# Redesigning an Antibody Fv Against a Sphingomonad HPt Domain-Containing Protein

Target, an HPt domain-containing protein from Sphingomonadaceae: MSGPDQKMEMLRERFHRRAASDRAEMVVALRQGDLPQLLRLAHGLAGIAAIFGYREVSVRASALEDGIERELDGTALADLGGALIAALDEVGGSSCDRRT

Starting antibody Fv, with residues numbered sequentially along each chain: VH: QVQLVQSGAEVKKPGSSVKVSCKASGGSIDDDLVGWVRQAPGQGLEWVGSVVPVFDTVNYARKFQGRVTITADKSSNIAYMELTSLRFEDTAVYYCARIDLLKGLERSPNGNLGMDVWGQGTTVTVSS VL: QSALTQPPSASGSPGQSVTISCTGTYNDPGLLKYLSWYQQHAGKVPKLMIFEVSKRASGVPDRFSGSKSGNTASLTVSGLQAEDEADYYCSSFVPKTPSIVFGGGTKLTVL

Predicted structure:
Amino acid sequence: MSGPDQKMEMLRERFHRRAASDRAEMVVALRQGDLPQLLRLAHGLAGIAAIFGYREVSVRASALEDGIERELDGTALADLGGALIAALDEVGGSSCDRRT
Amino acid sequence: QVQLVQSGAEVKKPGSSVKVSCKASGGSIDDDLVGWVRQAPGQGLEWVGSVVPVFDTVNYARKFQGRVTITADKSSNIAYMELTSLRFEDTAVYYCARIDLLKGLERSPNGNLGMDVWGQGTTVTVSS
Amino acid sequence: QSALTQPPSASGSPGQSVTISCTGTYNDPGLLKYLSWYQQHAGKVPKLMIFEVSKRASGVPDRFSGSKSGNTASLTVSGLQAEDEADYYCSSFVPKTPSIVFGGGTKLTVL
């Protein structure tokens, strides 16, 4: 069994991998206008990020999800997607003690 | 496969406290969300609160704020819920349950954020 | 008082379909995004049936389905069987707080 510090680092690393993977898929989905894929990515991130304490990711993912469901135009969705991508980039550069 | 085994039934007087334990076997609770849900006789399920042991973060339902303390001892693989200033209406079965956070991190469709493993319940009776 | 409202009871005959509703408060449009359904037989522990509105948990038959429309989530049990007689609870994960909320439960009777 891993010690507490090793377990926290393993979970943080797994979340970082998911964030990087989702970011990459989101960039592609934005370029292609793939709204169903954007919705799936945003929906999943909003839930799990909240549990893990990555509040900014959760907030931006929820905003993108809401924007897609409200059928905002492509410019507005691109802005919301860009904000979520920026929040995902911060996950890779920061510890989990960052305030939300 | 994780299993949750809870401490035995308790009979308590009003004004006292109870501490219910929830021991995991077949896996670690470190990377789970461990939630506490109660059910009064003939009533529905009611969220009490939760802990994520690896982050040592706790969240309590507003109704229980100030009376409940939820903790986890990672070395023993046990979560605890302590409820103080007991009242007659605290008579209930208290369940622990978990969300698998590693499975929640998996890509859809397997990203499950539901409580998929439940303890057997601990009956707490408050009577004078 | 719960932010999720369920009818206290529902019933159907074997082979029929029954739908159990779970309505969120009008003022929280995100309440139903992370909604689960639990089945509880008398004297037993709850069992996760549906998560994320419409996804079946492992081992749950496909005659159980979930959906939502507007501010109401629905659990539909088709091909109703005697063993489906149980209490059913909707539950929502609310990221903003974060917290979990349960509906009041619906007792499903098979006639």
């Amino acid at each position: 069994m891993s010690g507490p510090d090793q377990k926290m680092e393993m979970l943080r690393e797994r979340f970082h991998r998911r964030a990087a993977s989702d970011r990459a898929e989101m960039v592609v989905a934005l370029r292609q206008g793939d709204l169903p894929q954007l919705l799936r990515l945003a929906h999943g991130l909003a839930g799990i990020a909240a549990i893990f304490g990555y509040r900014e990711v959760s907030v931006r993912a929820s905003a993108l999800e809401d924007g897609i469901e409200r059928e905002l135009d492509g410019t507005a969705l691109a802005d919301l997607g860009g904000a979520l991508i920026a929040a995902l980039d911060e996950v890779g550069g920061s510890s989990c003690d960052r305030r939300t | 496969q994780v299993q949750l085994v809870q401490s035995g039934a308790e009979v308590k007087k009003p004004g006292s406290s109870v501490k219910v334990s929830c021991k995991a076997s077949g896996g670690s609770i470190d990377d789970d969300l461990v939630g506490w849900v109660r059910q009064a006789p003939g009533q529905g399920l009611e969220w009490v609160g939760s802990v994520v042991p690896v982050f040592d973060t706790v969240n309590y339902a507003r109704k229980f704020q100030g009376r409940v303390t939820i903790t986890a001892d990672k070395s023993s693989n046990i979560a605890y819920m302590e409820l103080t200033s007991l009242r007659f209406e605290d008579t209930a079965v208290y369940y622990c349950a978990r969300i698998d956070l590693l499975k929640g991190l998996e890509r859809s469709p397997n990203g499950n954020l539901g409580m998929d493993v439940w303890g057997q319940g601990t009956t707490v009776t408050v009577s004078s | 008082q719960s932010a999720l409202t369920q009818p206290p009871s529902a019933s159907g005959s074997p082979g029929q379909s029954v739908t159990i509703s779970c309505t969120g408060t009008y003022n929280d449009p995100g309440l139903l995004k992370y909604l689960s359904w639990y089945q509880q037989h008398a004297g037993k522990v709850p069992k996760l049936m549906i998560f994320e509105v419409s996804k079946r948990a492992s081992g749950v038959p496909d005659r159980f389905s979930g959906s939502k429309s507007g501010n109401t989530a629905s659990l539909t049990v088709s091909g109703l069987q005697a063993e489906d007689e149980a209490d059913y609870y909707c539950s929502s994960f609310v990221p903003k707080t974060p917290s979990i909320v349960f509906g009041g439960g619906t007792k499903l009777t098979v006639l």

Every structure and every binding outcome described here was computed, not measured in a laboratory.

## Round 1: VL p.Pro29Phe

The first mutation replaced a proline in CDR-L1 with phenylalanine, a large aromatic residue. In the starting design, the first reference, VL Pro29 had no lasting contact with the target.

The predicted effect was neutral, and the starting design remained the reference. VL Phe29 did reach the target, lying against its Arg70, and VH Ser28 gained a hydrogen bond to the target's Lys7. VH Arg107, however, now sat near the target's Arg18, which carries the same charge. These small changes may have offset one another.

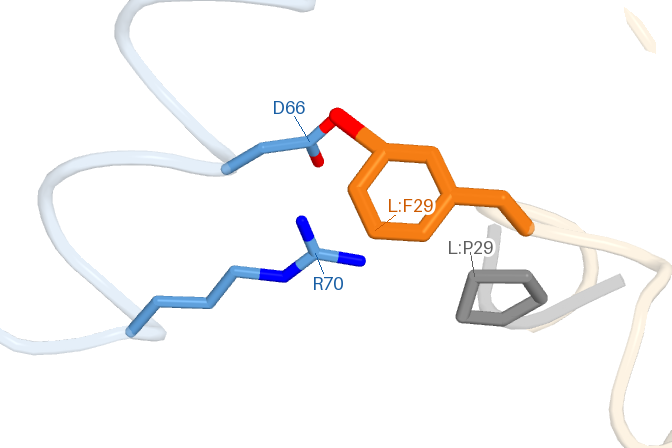
Close-up of VL p.Pro29Phe, with the old side chain in gray, the new one in orange and the target's Asp66 and Arg70 in blue. Only one of the repeated predictions is pictured each time, with dashes for its possible hydrogen bonds; a bond that most other predictions lack is treated as absent in the text.

## Round 2: VH p.Leu33Gln and VH p.Leu105Asn

Two leucines were exchanged for polar amides. VH Leu33, in CDR-H1, made only slight contact with the target's Ile51. VH Leu105, in CDR-H3, was far more engaged: its side chain nestled among the target's Phe15, Ile48 and Phe52, while its backbone hydrogen-bonded to Arg18.

The pair was predicted to diminish binding severely, and the reference stood. No reliable placement on the target was predicted, so there were no new contacts to compare. A likely reason is that polar side chains suit a greasy surface poorly. VH Leu105 had more to lose, but the two mutations were not tested apart.

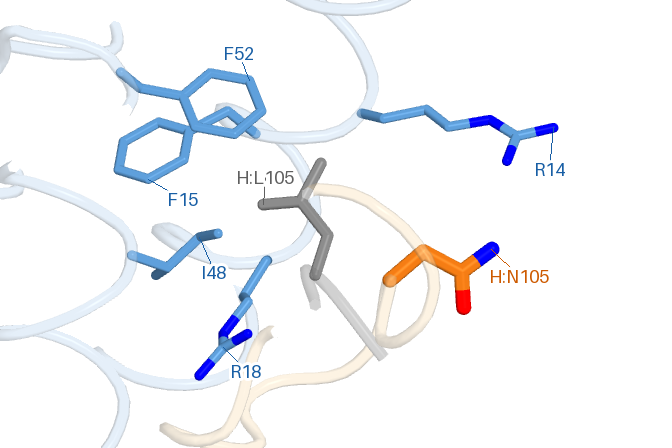
Close-up of VH p.Leu105Asn, laid onto the earlier design's pose, with the target's Arg14, Phe15, Arg18, Ile48 and Phe52.

## Round 3: VL p.Lys33Ile and VL p.Pro95Ser

In CDR-L1, a charged lysine became a greasy isoleucine; in CDR-L3, a proline became a small polar serine. VL Lys33 formed salt bridges with the target's Glu65, Asp66 and Glu69. VL Pro95 lightly touched Ala46, Ala50 and Ser58.

This double mutant was expected to bind about as well as the reference, which was kept. The predicted pose shifted. VL Ile33 settled against the target's Leu39, Arg40 and His43, and VL Ser95 lay against Ala46 and hydrogen-bonded to Glu65. The new contacts may have made up for the lost salt bridges, although the shift makes a one-to-one accounting unsafe.

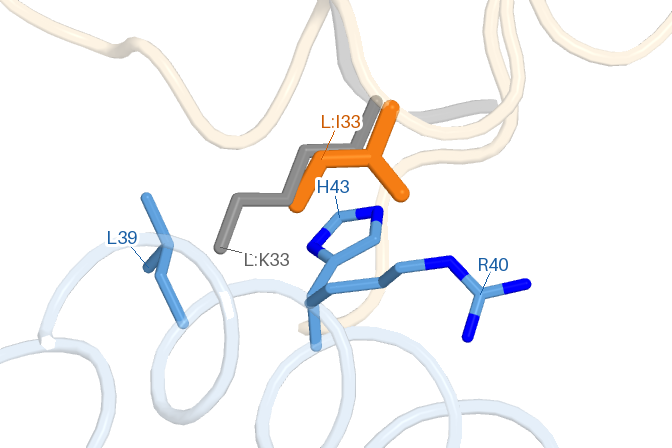
Close-up of VL p.Lys33Ile, with the old binder laid onto the new pose, and the target's Leu39, Arg40 and His43.

## Round 4: VH p.Asp30Asn and VL p.Ala57Pro

VH Asp30, in CDR-H1, lay against the target's Lys7, a residue of opposite charge. The mutation to asparagine kept a similar size but removed the charge. VL Ala57, in CDR-L2, had no lasting contact with the target and became proline.

The predicted effect was positive, and the double mutant became the new reference. Yet VH Asn30 only grazed the target's Pro4, and VL Pro57 still touched nothing. The pose moved: VH Glu106 gained a salt bridge with the target's Arg14 and VH Phe55 reached Leu11, while VH Arg107 lost its salt bridge with Glu25. The local contacts do not explain the gain, and neither mutation can claim it alone.

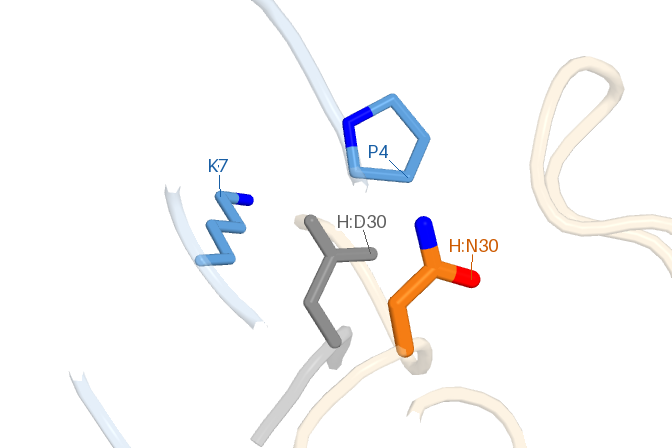
Close-up of VH p.Asp30Asn, with the target's Pro4 and Lys7.

## Round 5: VH p.Asn30Phe

The same CDR-H1 position changed again, this time from asparagine to a bulky aromatic. In the reference, VH Asn30 made only slight contact with the target's Pro4.

No real change in binding was predicted, so the reference was retained. VH Phe30 lay more fully against Pro4, but that was the only contact to change. Extra greasy surface at this spot apparently added little.

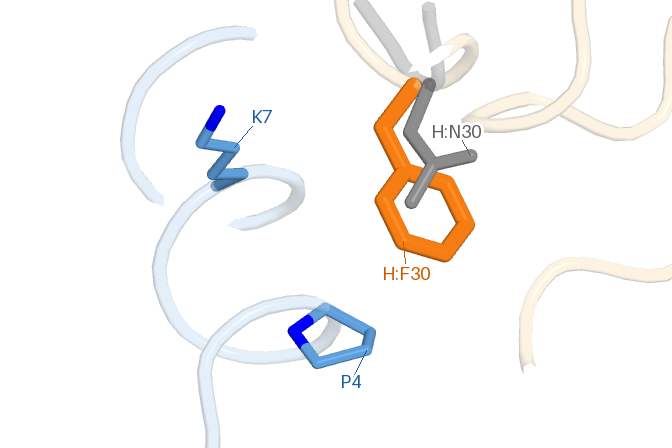
Close-up of VH p.Asn30Phe, with the target's Pro4 and Lys7.

## Round 6: VL p.Tyr34Leu

VL Tyr34, in CDR-L1, did two jobs in the reference. Its side chain hydrogen-bonded to the backbone of the target's His43 and Gly47, and it also lay against those two residues. Leucine is nonpolar and lacks tyrosine's hydroxyl group.

The mutant was expected to be a far weaker binder, and the reference was unchanged. The prediction gave no trustworthy placement on the target. Since this mutation was made alone, the loss belongs to it. Leucine could still offer greasy contact but not the side-chain hydrogen bonds, which probably mattered here.

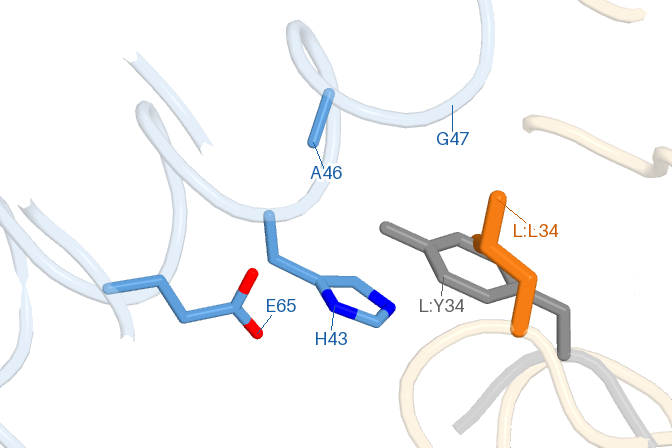
Close-up of VL p.Tyr34Leu, with the target's His43, Ala46, Gly47 and Glu65.

## Round 7: VH p.Val52Leu and VH p.Asn110Tyr

VH Val52, in CDR-H2, lightly touched the target's Ile51, and leucine is a slightly larger nonpolar residue. VH Asn110, in CDR-H3, was joined to the target's Ile48 by a hydrogen bond between the two backbones. Tyrosine is much bulkier than asparagine.

Together, the mutations were predicted to diminish binding, and the reference stayed in place. VH Leu52 made firmer contact with Ile51, but VH Tyr110 had no lasting contact with the target. VH Phe55 also lost Leu11, despite new salt bridges from VH Asp31 to Lys7 and from VL Lys33 to Asp66. The bulk of tyrosine may have disturbed the loop, though the pair does not isolate the cause.

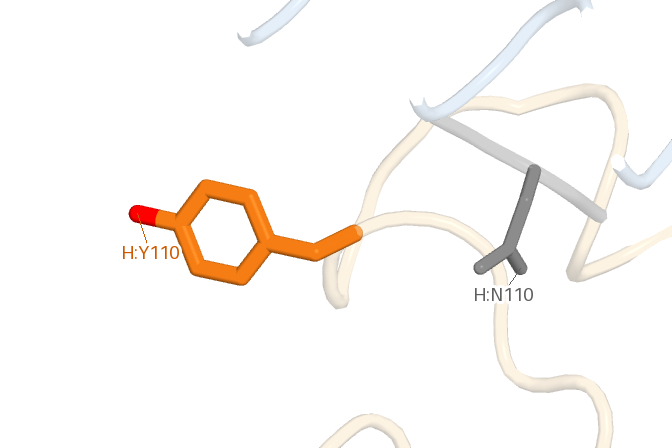
Close-up of VH p.Asn110Tyr, with the old binder laid onto the new pose; no target residue lies close enough to be drawn.

## Round 8: VH p.Gly111Ile and VL p.Pro29Asp

VH Gly111, in CDR-H3, just touched the target's Ile48 and Ile51; isoleucine would add greasy bulk. VL Pro29, in CDR-L1, made slight contact with Glu69, and aspartate would bring a negative charge.

The predicted effect was negative, leaving the reference as it was. VH Ile111 did lie against Ile48, but the neighboring backbone hydrogen bond from VH Asn110 to Ile48 disappeared. VL Asp29 ended up near the target's Asp66, where two negative charges would be expected to repel. Either mutation could have contributed.

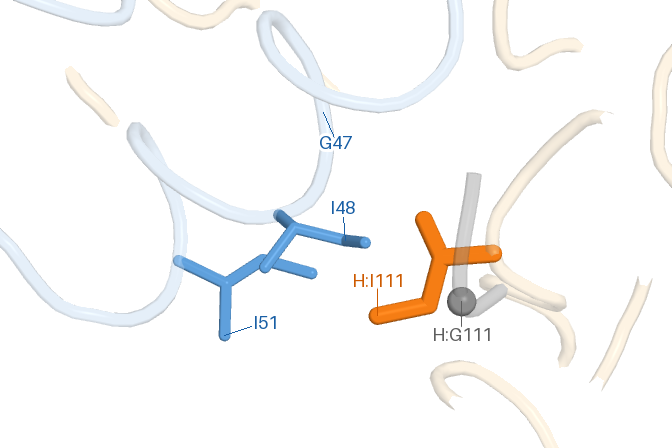
Close-up of VH p.Gly111Ile, with the target's Gly47, Ile48 and Ile51.

## Round 9: VH p.Leu105Arg

CDR-H3 position 105 was tested again, now by itself. In the reference, VH Leu105 lay against the target's Arg14, Phe15, Ile48 and Phe52. Arginine is long and positively charged.

A large loss of binding was predicted, so the reference was kept. Again, the complex could not be placed with any confidence. A positive charge probably suits this site badly, since the surroundings are largely nonpolar and also include the positively charged Arg14.

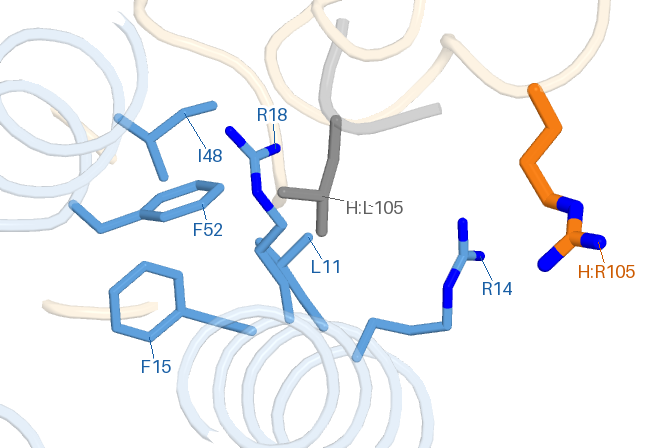
Close-up of VH p.Leu105Arg, laid onto the earlier design's pose, with the target's Leu11, Arg14, Phe15, Arg18, Ile48 and Phe52.

## Round 10: VH p.Gly104Tyr

VH Gly104, in CDR-H3, had no lasting contact with the target in the reference and has no side chain to offer. Tyrosine brings an aromatic ring and a hydroxyl group.

This mutation was predicted to boost binding, and its design became the new reference. The side chain of VH Tyr104 lay against the target's Gly44 and Ile48 and hydrogen-bonded to the backbone of Gly44, while its own backbone hydrogen-bonded to Arg18. The pose shifted, and the backbone bond from VH Asn110 to Ile48 was lost. The added aromatic contact likely outweighed that loss.

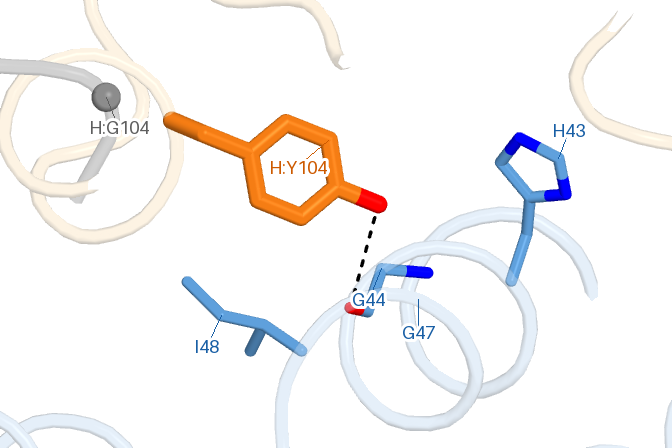
Close-up of VH p.Gly104Tyr, with the target's His43, Gly44, Gly47 and Ile48.

## Round 11: VH p.Leu101Phe and VH p.Leu102Ile

Two adjacent CDR-H3 leucines changed together. VH Leu101 lay against the target's Ile51, and phenylalanine would be larger and aromatic. VH Leu102 lay against Leu11; isoleucine is the same size but branched differently.

The double mutant was expected to be a much stronger binder, and it became the new reference. VH Phe101 now covered Ile48, Ile51 and Phe52, whereas VH Ile102 kept the same partner, Leu11. The wider greasy contact at position 101 offers a plausible reason, but the pair was never separated.

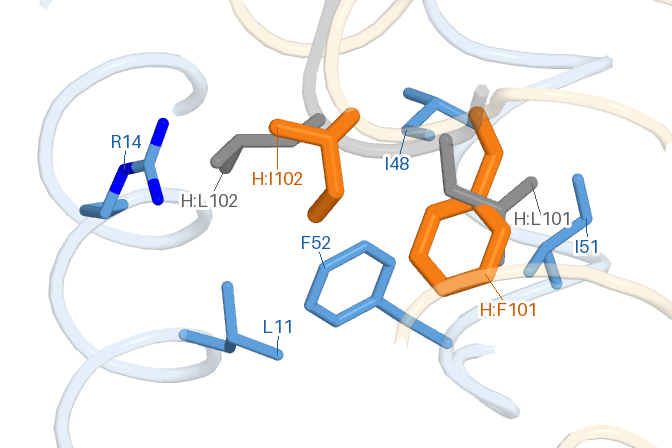
Close-up of VH p.Leu101Phe and VH p.Leu102Ile, with the target's Leu11, Arg14, Ile48, Ile51 and Phe52.

## Round 12: VH p.Phe55Asp and VL p.Lys96Thr

VH Phe55, in CDR-H2, lay against the target's Met8 and Phe52. Its replacement, aspartate, is smaller and negatively charged. VL Lys96, in CDR-L3, hydrogen-bonded to Arg55 through its backbone and became the shorter, uncharged threonine.

Binding was predicted to suffer a large loss, and the reference remained. VH Asp55 kept Met8 but lost Phe52, and VH Phe101 no longer reached Ile48. VL Thr96 preserved the backbone hydrogen bond. The contacts therefore point toward the charged residue at VH 55, without proving its role.

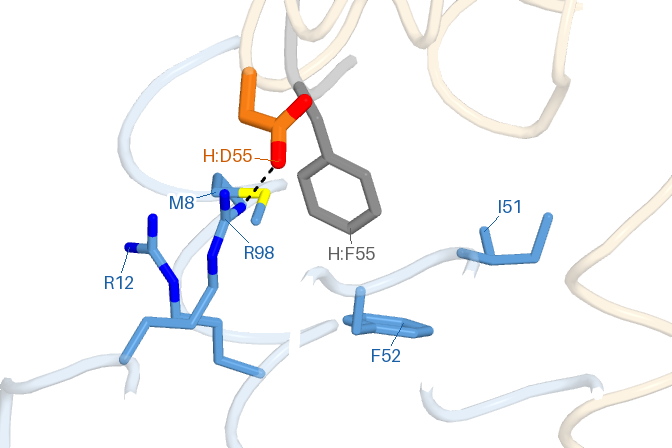
Close-up of VH p.Phe55Asp, with the target's Met8, Arg12, Ile51, Phe52 and Arg98.

## Round 13: VH p.Leu113Val and VL p.Tyr34Arg

VH Leu113, in CDR-H3, lay against the target's Gly47, and valine is slightly smaller. VL Tyr34 still hydrogen-bonded to the backbone of His43 and Gly47 and lay against His43, Ala46 and Gly47. Arginine is also able to hydrogen-bond, but it is charged.

The pair was expected to be a weaker binder, so the reference held. VH Val113 lost its contact. VL Arg34 kept hydrogen bonds with His43 and formed a salt bridge with Glu65, but VL Lys33 lost its own salt bridge with that same residue. The new charge may thus have replaced an attraction rather than added one.

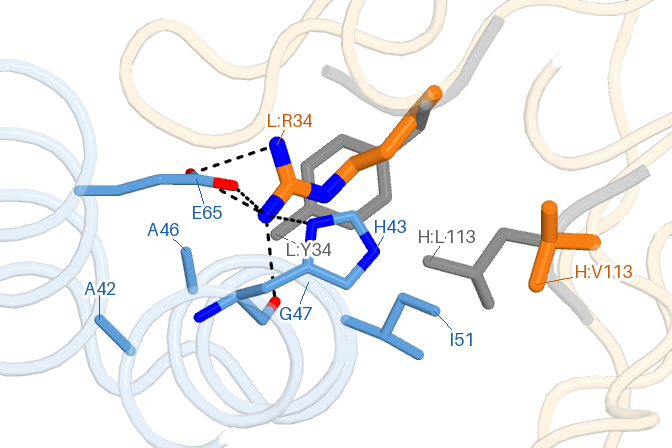
Close-up of VL p.Tyr34Arg and VH p.Leu113Val, with the target's Ala42, His43, Ala46, Gly47, Ile51 and Glu65.

## Round 14: VH p.Glu106Thr and VL p.Tyr34Asn

VH Glu106, in CDR-H3, formed a salt bridge with the target's Arg14, which uncharged threonine cannot do. VL Tyr34, with the contacts described in the previous round, became asparagine, which is polar but much smaller.

The predicted effect was strongly negative, and the reference did not change. VH Thr106 and VL Asn34 kept only slight contact, with Arg14 and His43 respectively. The loss of a charge pair and of an aromatic anchor both fit the result, and their shares cannot be divided.

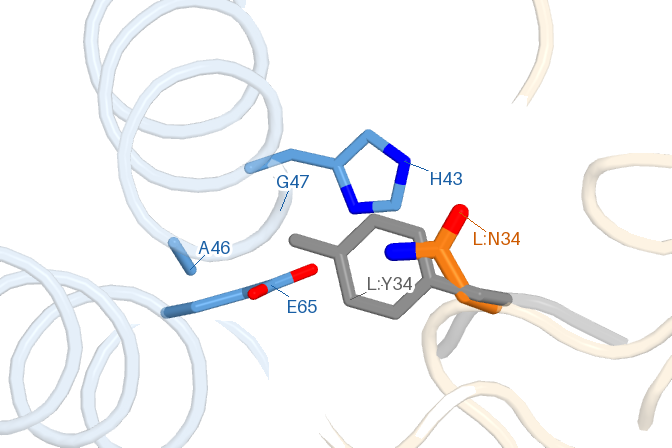
Close-up of VL p.Tyr34Asn, with the target's His43, Ala46, Gly47 and Glu65.

## Round 15: VH p.Phe101Asn

This round altered VH Phe101 alone. The ring lay against the target's Ile48, Ile51 and Phe52; asparagine is smaller and polar.

Binding was predicted to diminish greatly, and the reference was retained. VH Asn101 kept only Phe52, and VH Ile102 lost Leu11. New contacts from VH Asp31, Leu33 and Phe55 did not compensate. A small polar side chain probably cannot cover this nonpolar patch.

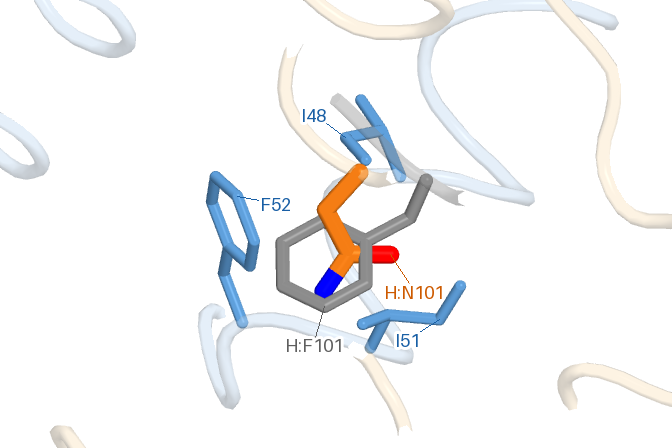
Close-up of VH p.Phe101Asn, with the target's Ile48, Ile51 and Phe52.

## Round 16: VH p.Phe101Tyr and VL p.Pro98Leu

At VH 101, the aromatic ring was kept and a hydroxyl group added. VL Pro98, in CDR-L3, lightly touched the target's Ala50 and became leucine, which is more flexible and still nonpolar.

The double mutant was predicted to bind about equally well, so the reference stayed. VH Tyr101 lay against the same Ile48, Ile51 and Phe52, and VL Leu98 gained firmer contact with Ala50 and Ile51. Elsewhere, VH Arg107 lost its salt bridge with Glu25. Keeping an aromatic ring at VH 101 may explain why binding was predicted to hold.

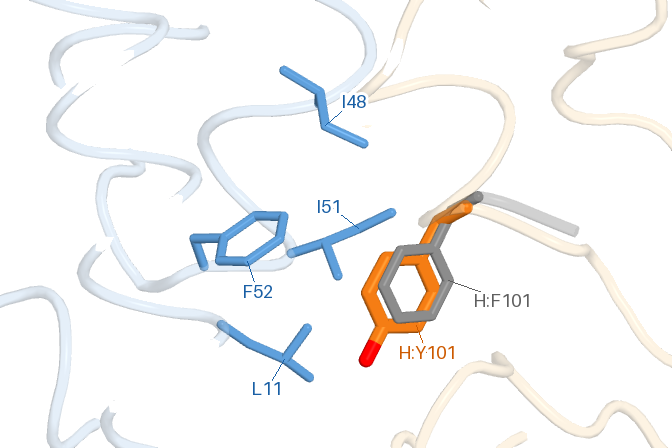
Close-up of VH p.Phe101Tyr, with the target's Leu11, Ile48, Ile51 and Phe52.

## Round 17: VL p.Pro29Arg

VL Pro29 made slight contact with the target's Arg70. Arginine would place a positive charge in a neighborhood that also contains the negatively charged Glu69.

No meaningful change was predicted, and the reference was kept. VL Arg29 found no lasting partner. Several contacts shifted elsewhere, including the loss of the VH Arg107 salt bridge with Glu25, but they do not clearly account for the result.

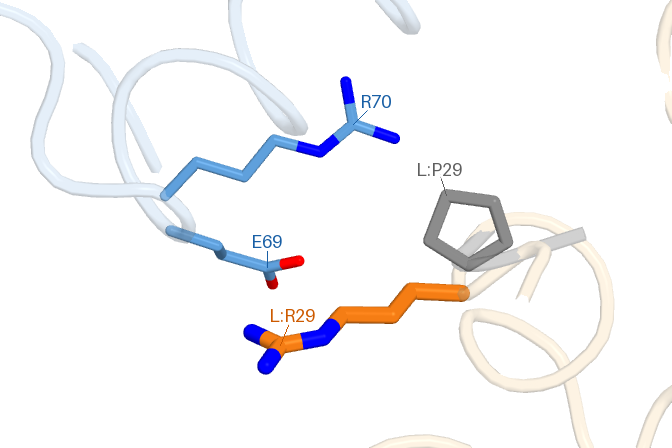
Close-up of VL p.Pro29Arg, with the target's Glu69 and Arg70.

## The best design

The overall best was the design from round 11. It carried VH p.Asp30Asn, p.Leu101Phe, p.Leu102Ile and p.Gly104Tyr, together with VL p.Ala57Pro, and was predicted to be a far stronger binder than the starting design.

Best design: VH: QVQLVQSGAEVKKPGSSVKVSCKASGGSINDDLVGWVRQAPGQGLEWVGSVVPVFDTVNYARKFQGRVTITADKSSNIAYMELTSLRFEDTAVYYCARIDFIKYLERSPNGNLGMDVWGQGTTVTVSS VL: QSALTQPPSASGSPGQSVTISCTGTYNDPGLLKYLSWYQQHAGKVPKLMIFEVSKRPSGVPDRFSGSKSGNTASLTVSGLQAEDEADYYCSSFVPKTPSIVFGGGTKLTVL

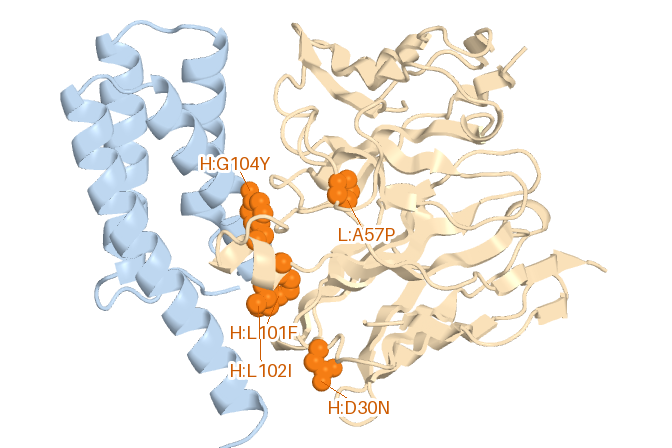
The whole final complex, with the target in pale blue, the binder in pale orange and the side chains that differ from the start as orange spheres.

## What this target wants from a binder

The predictions favor a greasy CDR-H3 set against the target's nonpolar patch of Phe15, Ile48, Ile51 and Phe52. At VH 101, an aromatic side chain is preferred: phenylalanine and tyrosine held up, while asparagine alone was predicted to cause a large loss. VH 105 should remain leucine among the residues tried, since arginine alone failed badly and asparagine did so alongside another mutation. Tyrosine at VH 104 is favored over glycine.

On the light chain, VL Tyr34 appears to be a key anchor, combining ring contact with hydrogen bonds to the backbone of His43 and Gly47. Leucine alone was predicted to be far worse there, and arginine and asparagine also fared poorly, though each came with a second mutation.

Other lessons are less certain because mutations were paired. It seems prudent to keep a large nonpolar residue at VH 55, a negative charge at VH 106 facing Arg14, and leucine at VH 113, and to avoid added bulk at VH 110 and 111. Some positions look forgiving. VL 29 accepted phenylalanine or arginine without much predicted change, VH 30 gained nothing from phenylalanine over asparagine, and the salt bridges of VL Lys33 may be replaceable by nonpolar contacts. What the predictions most consistently advise against is placing polar or charged side chains where VH 101 and VH 105 meet the nonpolar patch.